User: The target is the Hpt domain-containing protein from Jiella flava.

Target sequence: MTAQPSKTDLIDAKLRTLTEKFRTSTLGDIERLHEIVRDTDSEVGPRRDGMRRIAHSLAGRAGTFGFPKITAAAAELEDAIVAGQEDLEGLLQRLTAAVESELTTETVTTGG

Starting nanobody, numbered sequentially: QVQLVETGGGLVQPGGSLRLSCTASGFKISYFHMTWYRQAPGKQRELVAVINADGSSTNYTDSVRGRFTISRDNTKNMVYLQMNSLKPEDTAVYYCNVGILSSWGQGTQVTVSS

The predicted pose of the binder on its target:
């Protein structure tokens, strides 16, 4: 039924694809960050550096896609790691909440 | 590859029960809210139930409260929807979703009919 896609339609489709890739990679980033925080066996230095790199990359990508809450929460996590803060779990929970808040496409009822 | 696969749907008479399952692969559900949605033909997809990461908090749309129960088993990477006292208006395709993703799986059909 549809006519050939316009140039604008093709651009919109590509933007949707890039945004979906961001959503998928962000889901993976959050999972990886939680795994690192729970890992008590690996060396602290490499673990913290891994978290810093993920947070840095996520802040940059979220900024590019226009997600200010994710950007801010990821930057706060990165800053805390650089500053040597030991307890990162609260910041990671806030980042996870920001991701869920900004990336959820359907309204979620939180009452109750 | 991230996938969410819904199973357990079927044809059931009014007043009956069904248990839906959602199997996740490609990521761990442990850290995320998980949600069941449903979509009847010609209608918008609507939220049915939501459960937080550790299962300590749940919420439901009014039309299913008291009849449906969402639960999760993070060790099996699964989410469930126990549906009791089914009514014809519950007829729909049911989907689970991690919320963060905007794409949907095939869903599982629930048909409540005499």

All structures and changes in binding here are computed, not measured.

The binder's Y31, in CDR1, packs against target E31 and H34. What does Y31V do?

Advisor: It is predicted to impair binding. Valine keeps only H34, and binder I100 loses its packing on target E100. The smaller side chain probably cannot span this patch.

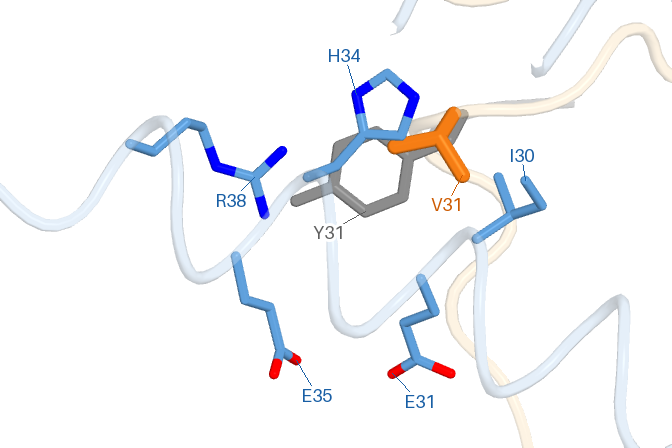
Y31V near target E31 and H34, with the old side chain gray, the new one orange and target residues blue. In every panel, a dashed line is a polar contact in that particular model; the description keeps to bonds found in a majority of the models.

User: In CDR3, I100 packs on target R23, V99, E100 and L103, and its backbone hydrogen-bonds to R23. What about I100E?

Advisor: Predicted binding is far weaker, with no reliable pose. A carboxylate likely suits neither the nonpolar surface of target V99 and L103 nor the negative charge of target E100.

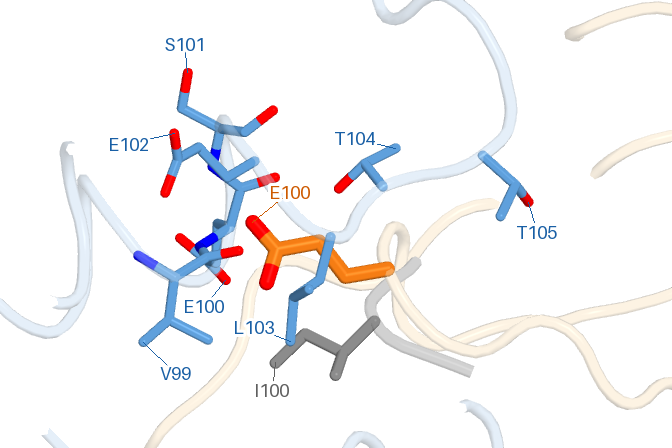
I100E overlaid on the starting pose, near target V99, E100 and L103.

User: Binder F27 rests on target L27, S102 hydrogen-bonds to E20 and packs on R23, and S103 grazes E20. How does F27Y+S102Y+S103Q fare?

Advisor: The combination is predicted to be strongly deleterious. The binder finds no dependable placement. All three side chains grow, so crowding is plausible, but none can be singled out.

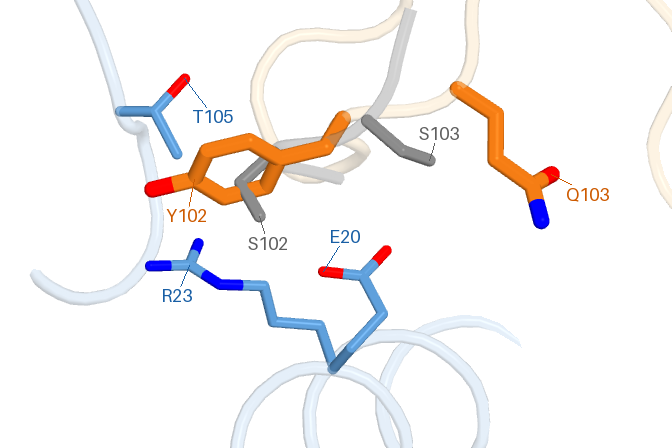
S102Y and S103Q near target E20, R23 and T105.

User: Binder S30 and A53, the latter in CDR2, make no steady contact, while G99 brushes target L103, T104 and T105. And S30E+A53S+G99D?

Advisor: This design is predicted to bind more tightly and becomes the current lead, carrying all three substitutions forward. Binder E30 forms a salt bridge with target R38, D99 packs on T104, and S53 still makes no steady contact. Binder V2 reaches target L27, while K28 stops packing on E31. The new contacts at 30 and 99 may explain the gain, though neither is tested alone.

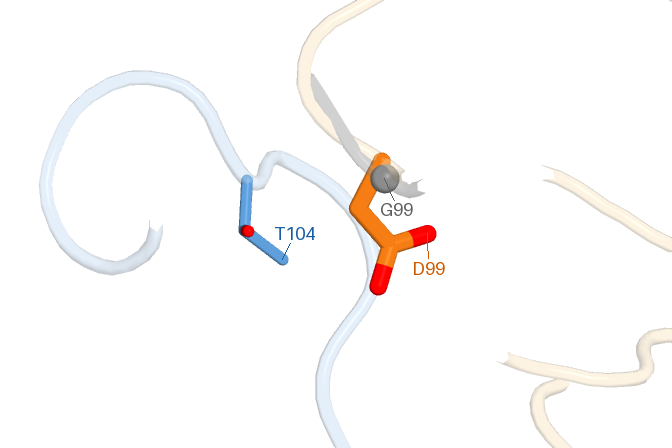
G99D beside target T104.

User: Binder K28 has a salt bridge to target E35 and a backbone hydrogen bond to E31. Y31 now contacts target E31, H34, E35 and R38, and I100 contacts R23, L27, V99 and E100. What happens with K28L+Y31Q+I100V?

Advisor: Binding is predicted to weaken. The nanobody adopts a different pose: L28 meets target E20 and T24, Q31 hydrogen-bonds to the T24 backbone, and V100 lies on L27 and I30. Losing both the lysine and the tyrosine may release CDR1 from the E31 to R38 stretch, although the three effects cannot be separated.

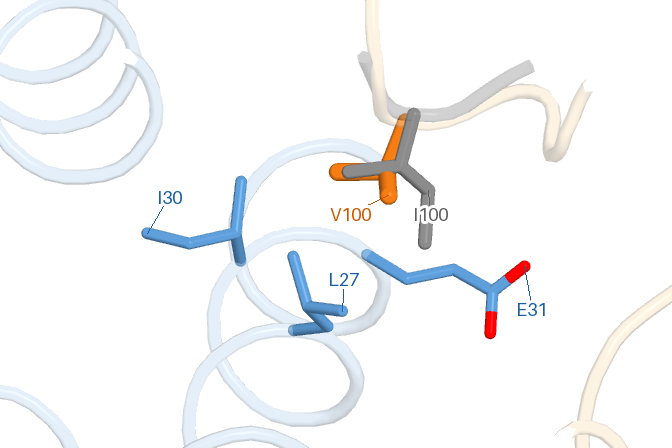
I100V near target L27, I30 and E31, with the earlier binder overlaid on the variant's pose.

User: S102 hydrogen-bonds to target E20. What does S102N change?

Advisor: It is predicted to be neutral, so the current lead stays. Asparagine keeps the hydrogen bond and adds packing on E20. Binder K28 gains packing on target E35, but V2 and V98 lose target L27. Either small polar side chain seems to serve.

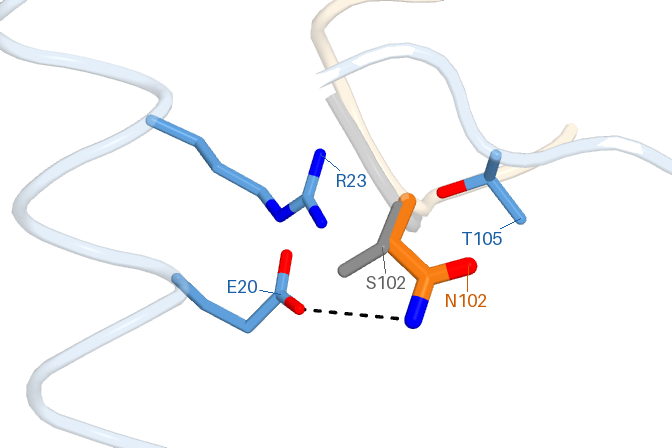
S102N near target E20 and R23.

User: With S102 bonded to target E20 and S103 making no steady contact, what about S102V+S103D?

Advisor: The pair is predicted to impair binding severely. No trustworthy pose emerges. Valine has no side-chain hydrogen-bond donor, and aspartate may repel target E20. Either or both could be responsible.

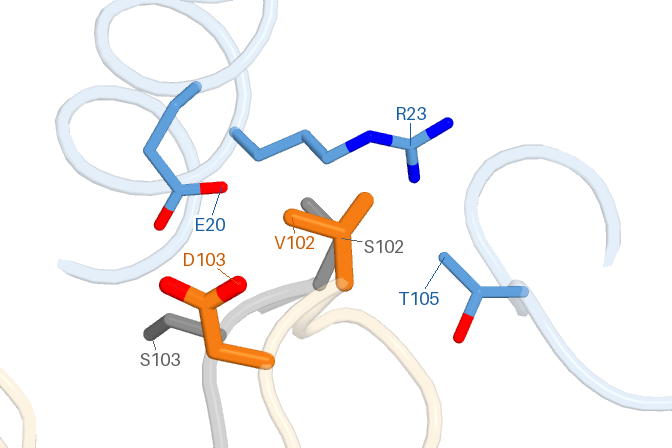
S102V and S103D near target E20, R23 and T105.

User: Binder Y31 covers target E31, H34, E35 and R38, F32 packs on L27 and I30, and I100 lies among R23, L27, V99 and E100. How about Y31L+F32T+I100L?

Advisor: This design is predicted to bind much more weakly, and its placement is uncertain. Removing two aromatic rings while reshaping position 100 probably disrupts the packing, but each substitution's share is unknown.

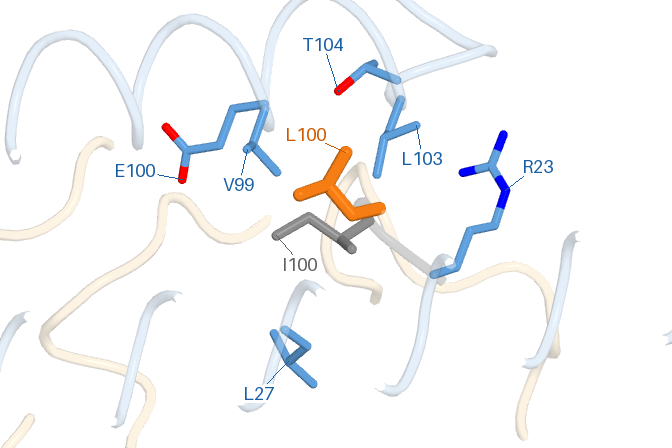
I100L overlaid on the lead's pose, near target R23, L27, V99 and L103.

User: K28 pairs with target E35 and hydrogen-bonds to E31 through its backbone. What does K28I do by itself?

Advisor: It is predicted to be highly deleterious, leaving no well-defined complex. Isoleucine puts a branched, uncharged group beside two target glutamates, which suggests that lysine's charge and reach matter here.

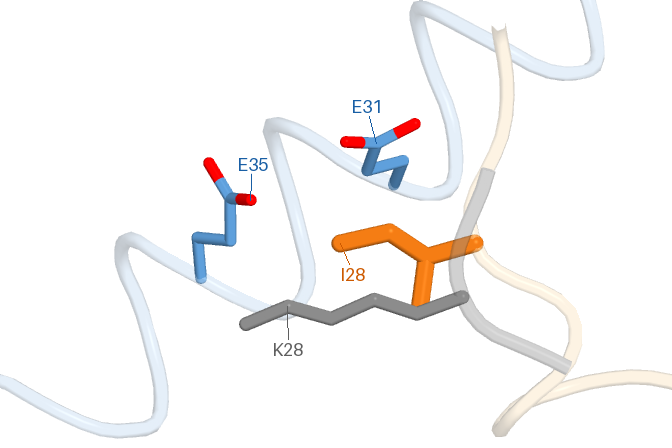
K28I near target E31 and E35.

User: Binder D99 touches target T104, and I100 contacts R23, L27, V99 and E100. What comes of D99L+I100L?

Advisor: A large loss of binding is predicted. CDR3 slips by one residue: binder L99 takes over the backbone hydrogen bond to target R23 and packs on L27 and V99, while L100 moves to T104 and T105. Binder V2 loses target L27, and framework Y37 loses E106. The shifted loop apparently fits less well, though neither leucine is isolated as the cause.

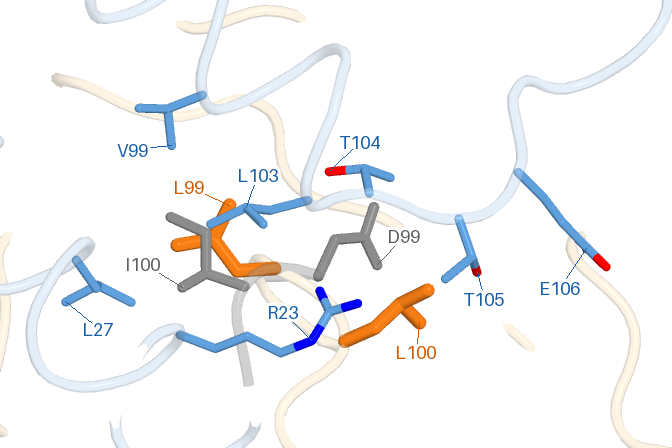
D99L and I100L near target R23, L27, V99 and T104, with the earlier binder overlaid on the variant's pose.

User: Binder H33 packs on target E100 and hydrogen-bonds to it through backbone and side chain. And H33T?

Advisor: H33T is predicted to improve binding and joins the current lead. Threonine keeps the backbone and side-chain hydrogen bonds but gives up the packing. A compact hydroxyl may suit the carboxylate better than a ring does, though the contacts alone do not explain the gain.

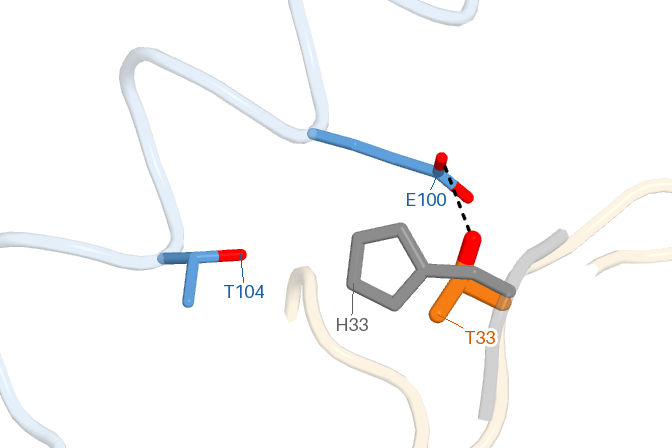
H33T near target E100 and T104.

User: Binder E30 forms a salt bridge with target R38, and D99 packs on T104. What about E30Q+D99I?

Advisor: Together they are predicted to be beneficial, and both pass into the current lead. Q30 only skims target E35 and R38, while I99 packs on target E100 as well as T104. Binder K28 regains packing on E31, and I100 stops packing on R23. Added nonpolar contact could help, as could shedding negative charge near target E35 and E100. The salt bridge to R38 appears dispensable.

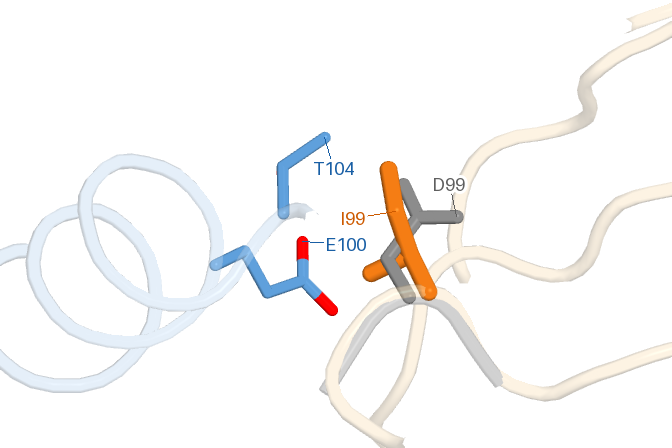
D99I near target E100 and T104.

User: Y31 now packs on target E31, H34, E35 and R38, and hydrogen-bonds to the last two. How does Y31V fare in this setting?

Advisor: Again, the design is predicted to bind more weakly. Valine touches only H34, and binder K28 loses its packing and salt bridge with target E35. The tyrosine may therefore support its neighbor's contacts as well as making its own.

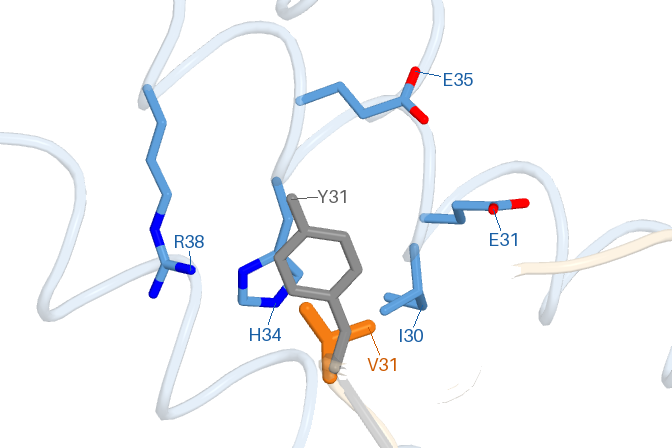
Y31V near target E31, H34, E35 and R38.

User: I99 packs on target E100 and T104. What does I99V do?

Advisor: Predicted binding is essentially unchanged, and the current lead keeps isoleucine. Valine holds on to target E100 but loses T104, suggesting that the latter contact adds little.

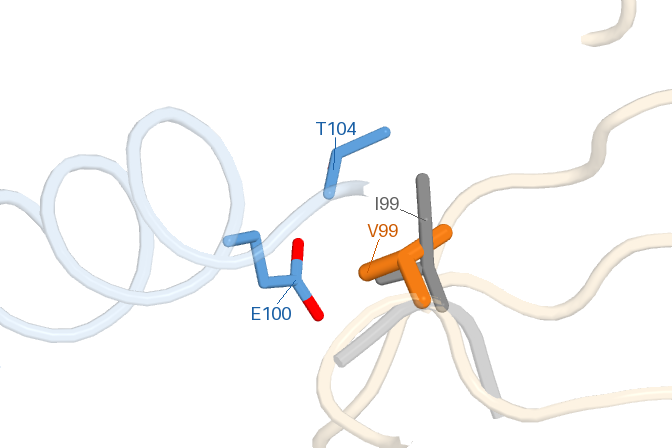
I99V near target E100 and T104.

User: Next to I99, binder I100 packs on target L27, V99, E100 and L103, with its backbone bonded to R23. What about I99V+I100Q?

Advisor: That pairing is predicted to impair binding greatly, and no pose is convincing. Since I99V alone is predicted to be neutral, the likely cause is the polar glutamine in a largely nonpolar site.

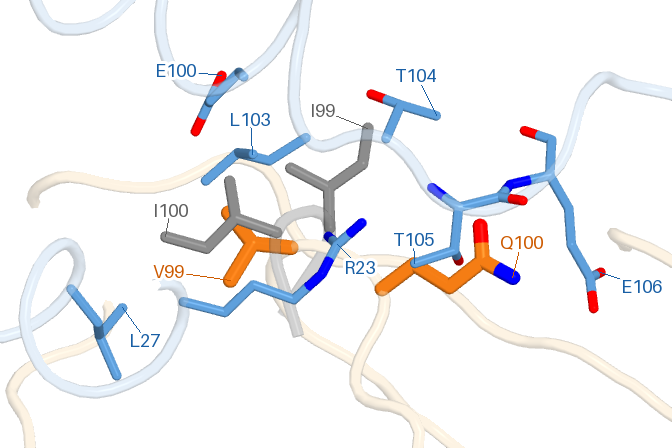
I99V and I100Q overlaid on the lead's pose, near target L27, E100, L103 and T104.

User: Y31 spans target E31, H34, E35 and R38. How does Y31T do?

Advisor: The prediction is much weaker binding. Threonine touches only H34, and binder K28 stops packing on target E35. Its hydroxyl probably sits too close to the backbone to replace tyrosine's. The contacts do not show why the drop exceeds valine's.

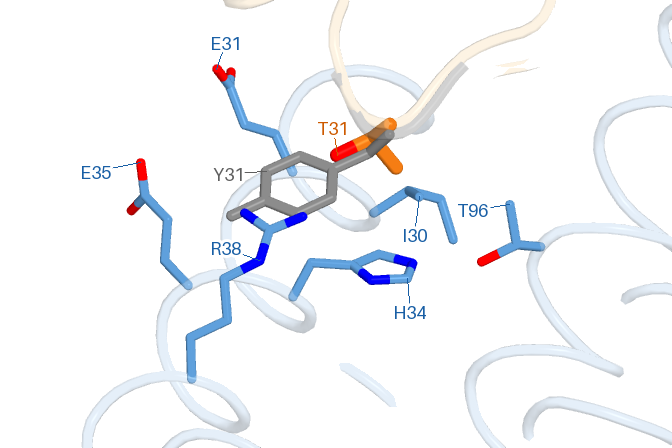
Y31T near target E31, H34, E35 and R38.

User: Binder F27 packs on target L27. And F27N?

Advisor: It is predicted to be strongly deleterious, with no settled binding mode. A short polar amide is presumably a poor substitute for a ring covering leucine.

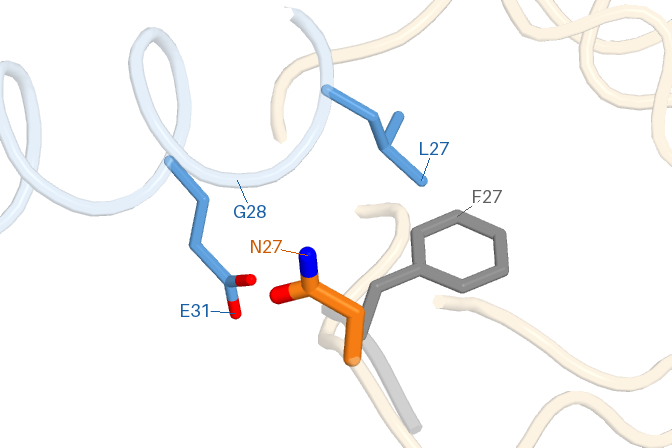
F27N overlaid on the lead's pose, near target L27, G28 and E31.

User: I100 sits against target L27, V99, E100 and L103. What does I100Q do alone?

Advisor: This design is predicted to bind far more weakly, again without a reliable pose. Glutamine thus suffices to explain the result with I99V+I100Q. Together with I100E, it suggests that the site rejects polar groups, charged or not.

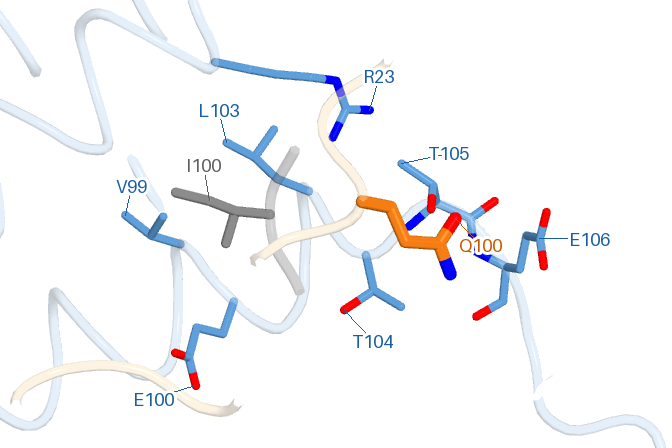
I100Q overlaid on the lead's pose, near target V99, E100 and L103.

User: Binder Q30 skims target E35 and R38, and L101 packs on R23. What happens with Q30E+L101R?

Advisor: Binding is predicted to suffer badly. E30 restores the salt bridge to target R38 but lies close to the like-charged E35. R101 loses the R23 packing and only brushes target E20 and T105, while binder S103 gains a hydrogen bond to E20. Repulsion from target R23 may displace the arginine. An earlier lead tolerates E30, which points toward L101R without isolating it.

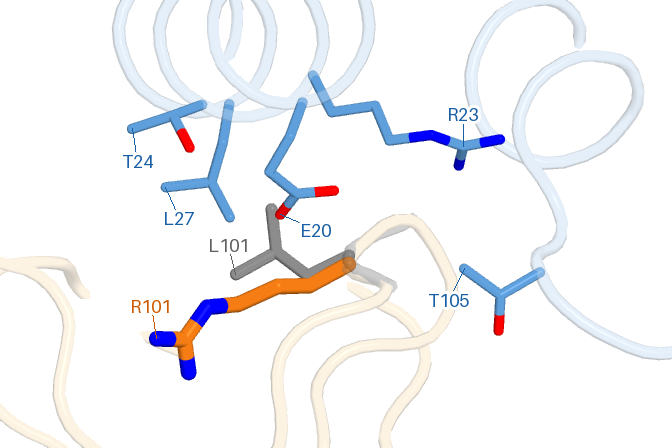
L101R near target E20, R23 and T105.

User: Which design is best overall, and what does this target want?

Advisor: The best carries S30Q+H33T+A53S+G99I. It has a confidently modelled interface and is predicted to bind far more tightly than the starting nanobody.

Its sequence: QVQLVETGGGLVQPGGSLRLSCTASGFKIQYFTMTWYRQAPGKQRELVAVINSDGSSTNYTDSVRGRFTISRDNTKNMVYLQMNSLKPEDTAVYYCNVIILSSWGQGTQVTVSS

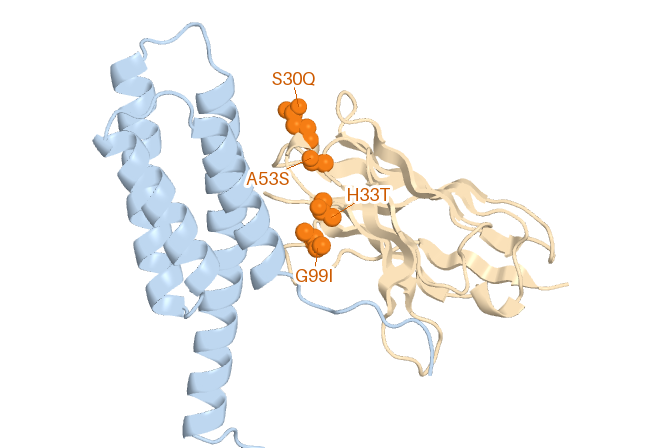
The final complex, with the target pale blue, the binder pale orange and side chains that differ from the start as orange spheres.

The predictions favor a nonpolar core, with binder I100 against target L27, V99 and L103, and F27 on L27. Binder F32 and V98 also cover target L27, and L101 packs on R23, though these three are not tested individually.

Around that core, they favor lysine at binder position 28 for target E35, tyrosine at 31 to reach from E31 to R38, and threonine at 33 to hydrogen-bond with target E100. Isoleucine or valine suits position 99, alongside glutamine at 30, and serine or asparagine suits 102. Framework Y37 and L47 add packing on target E106 and V108.

They disfavor polar side chains at binder position 100, asparagine at 27, short side chains at 31 and isoleucine at 28. Paired leucines at 99 and 100 are also best avoided, as, more tentatively, are arginine at 101 and simultaneous changes at 102 and 103.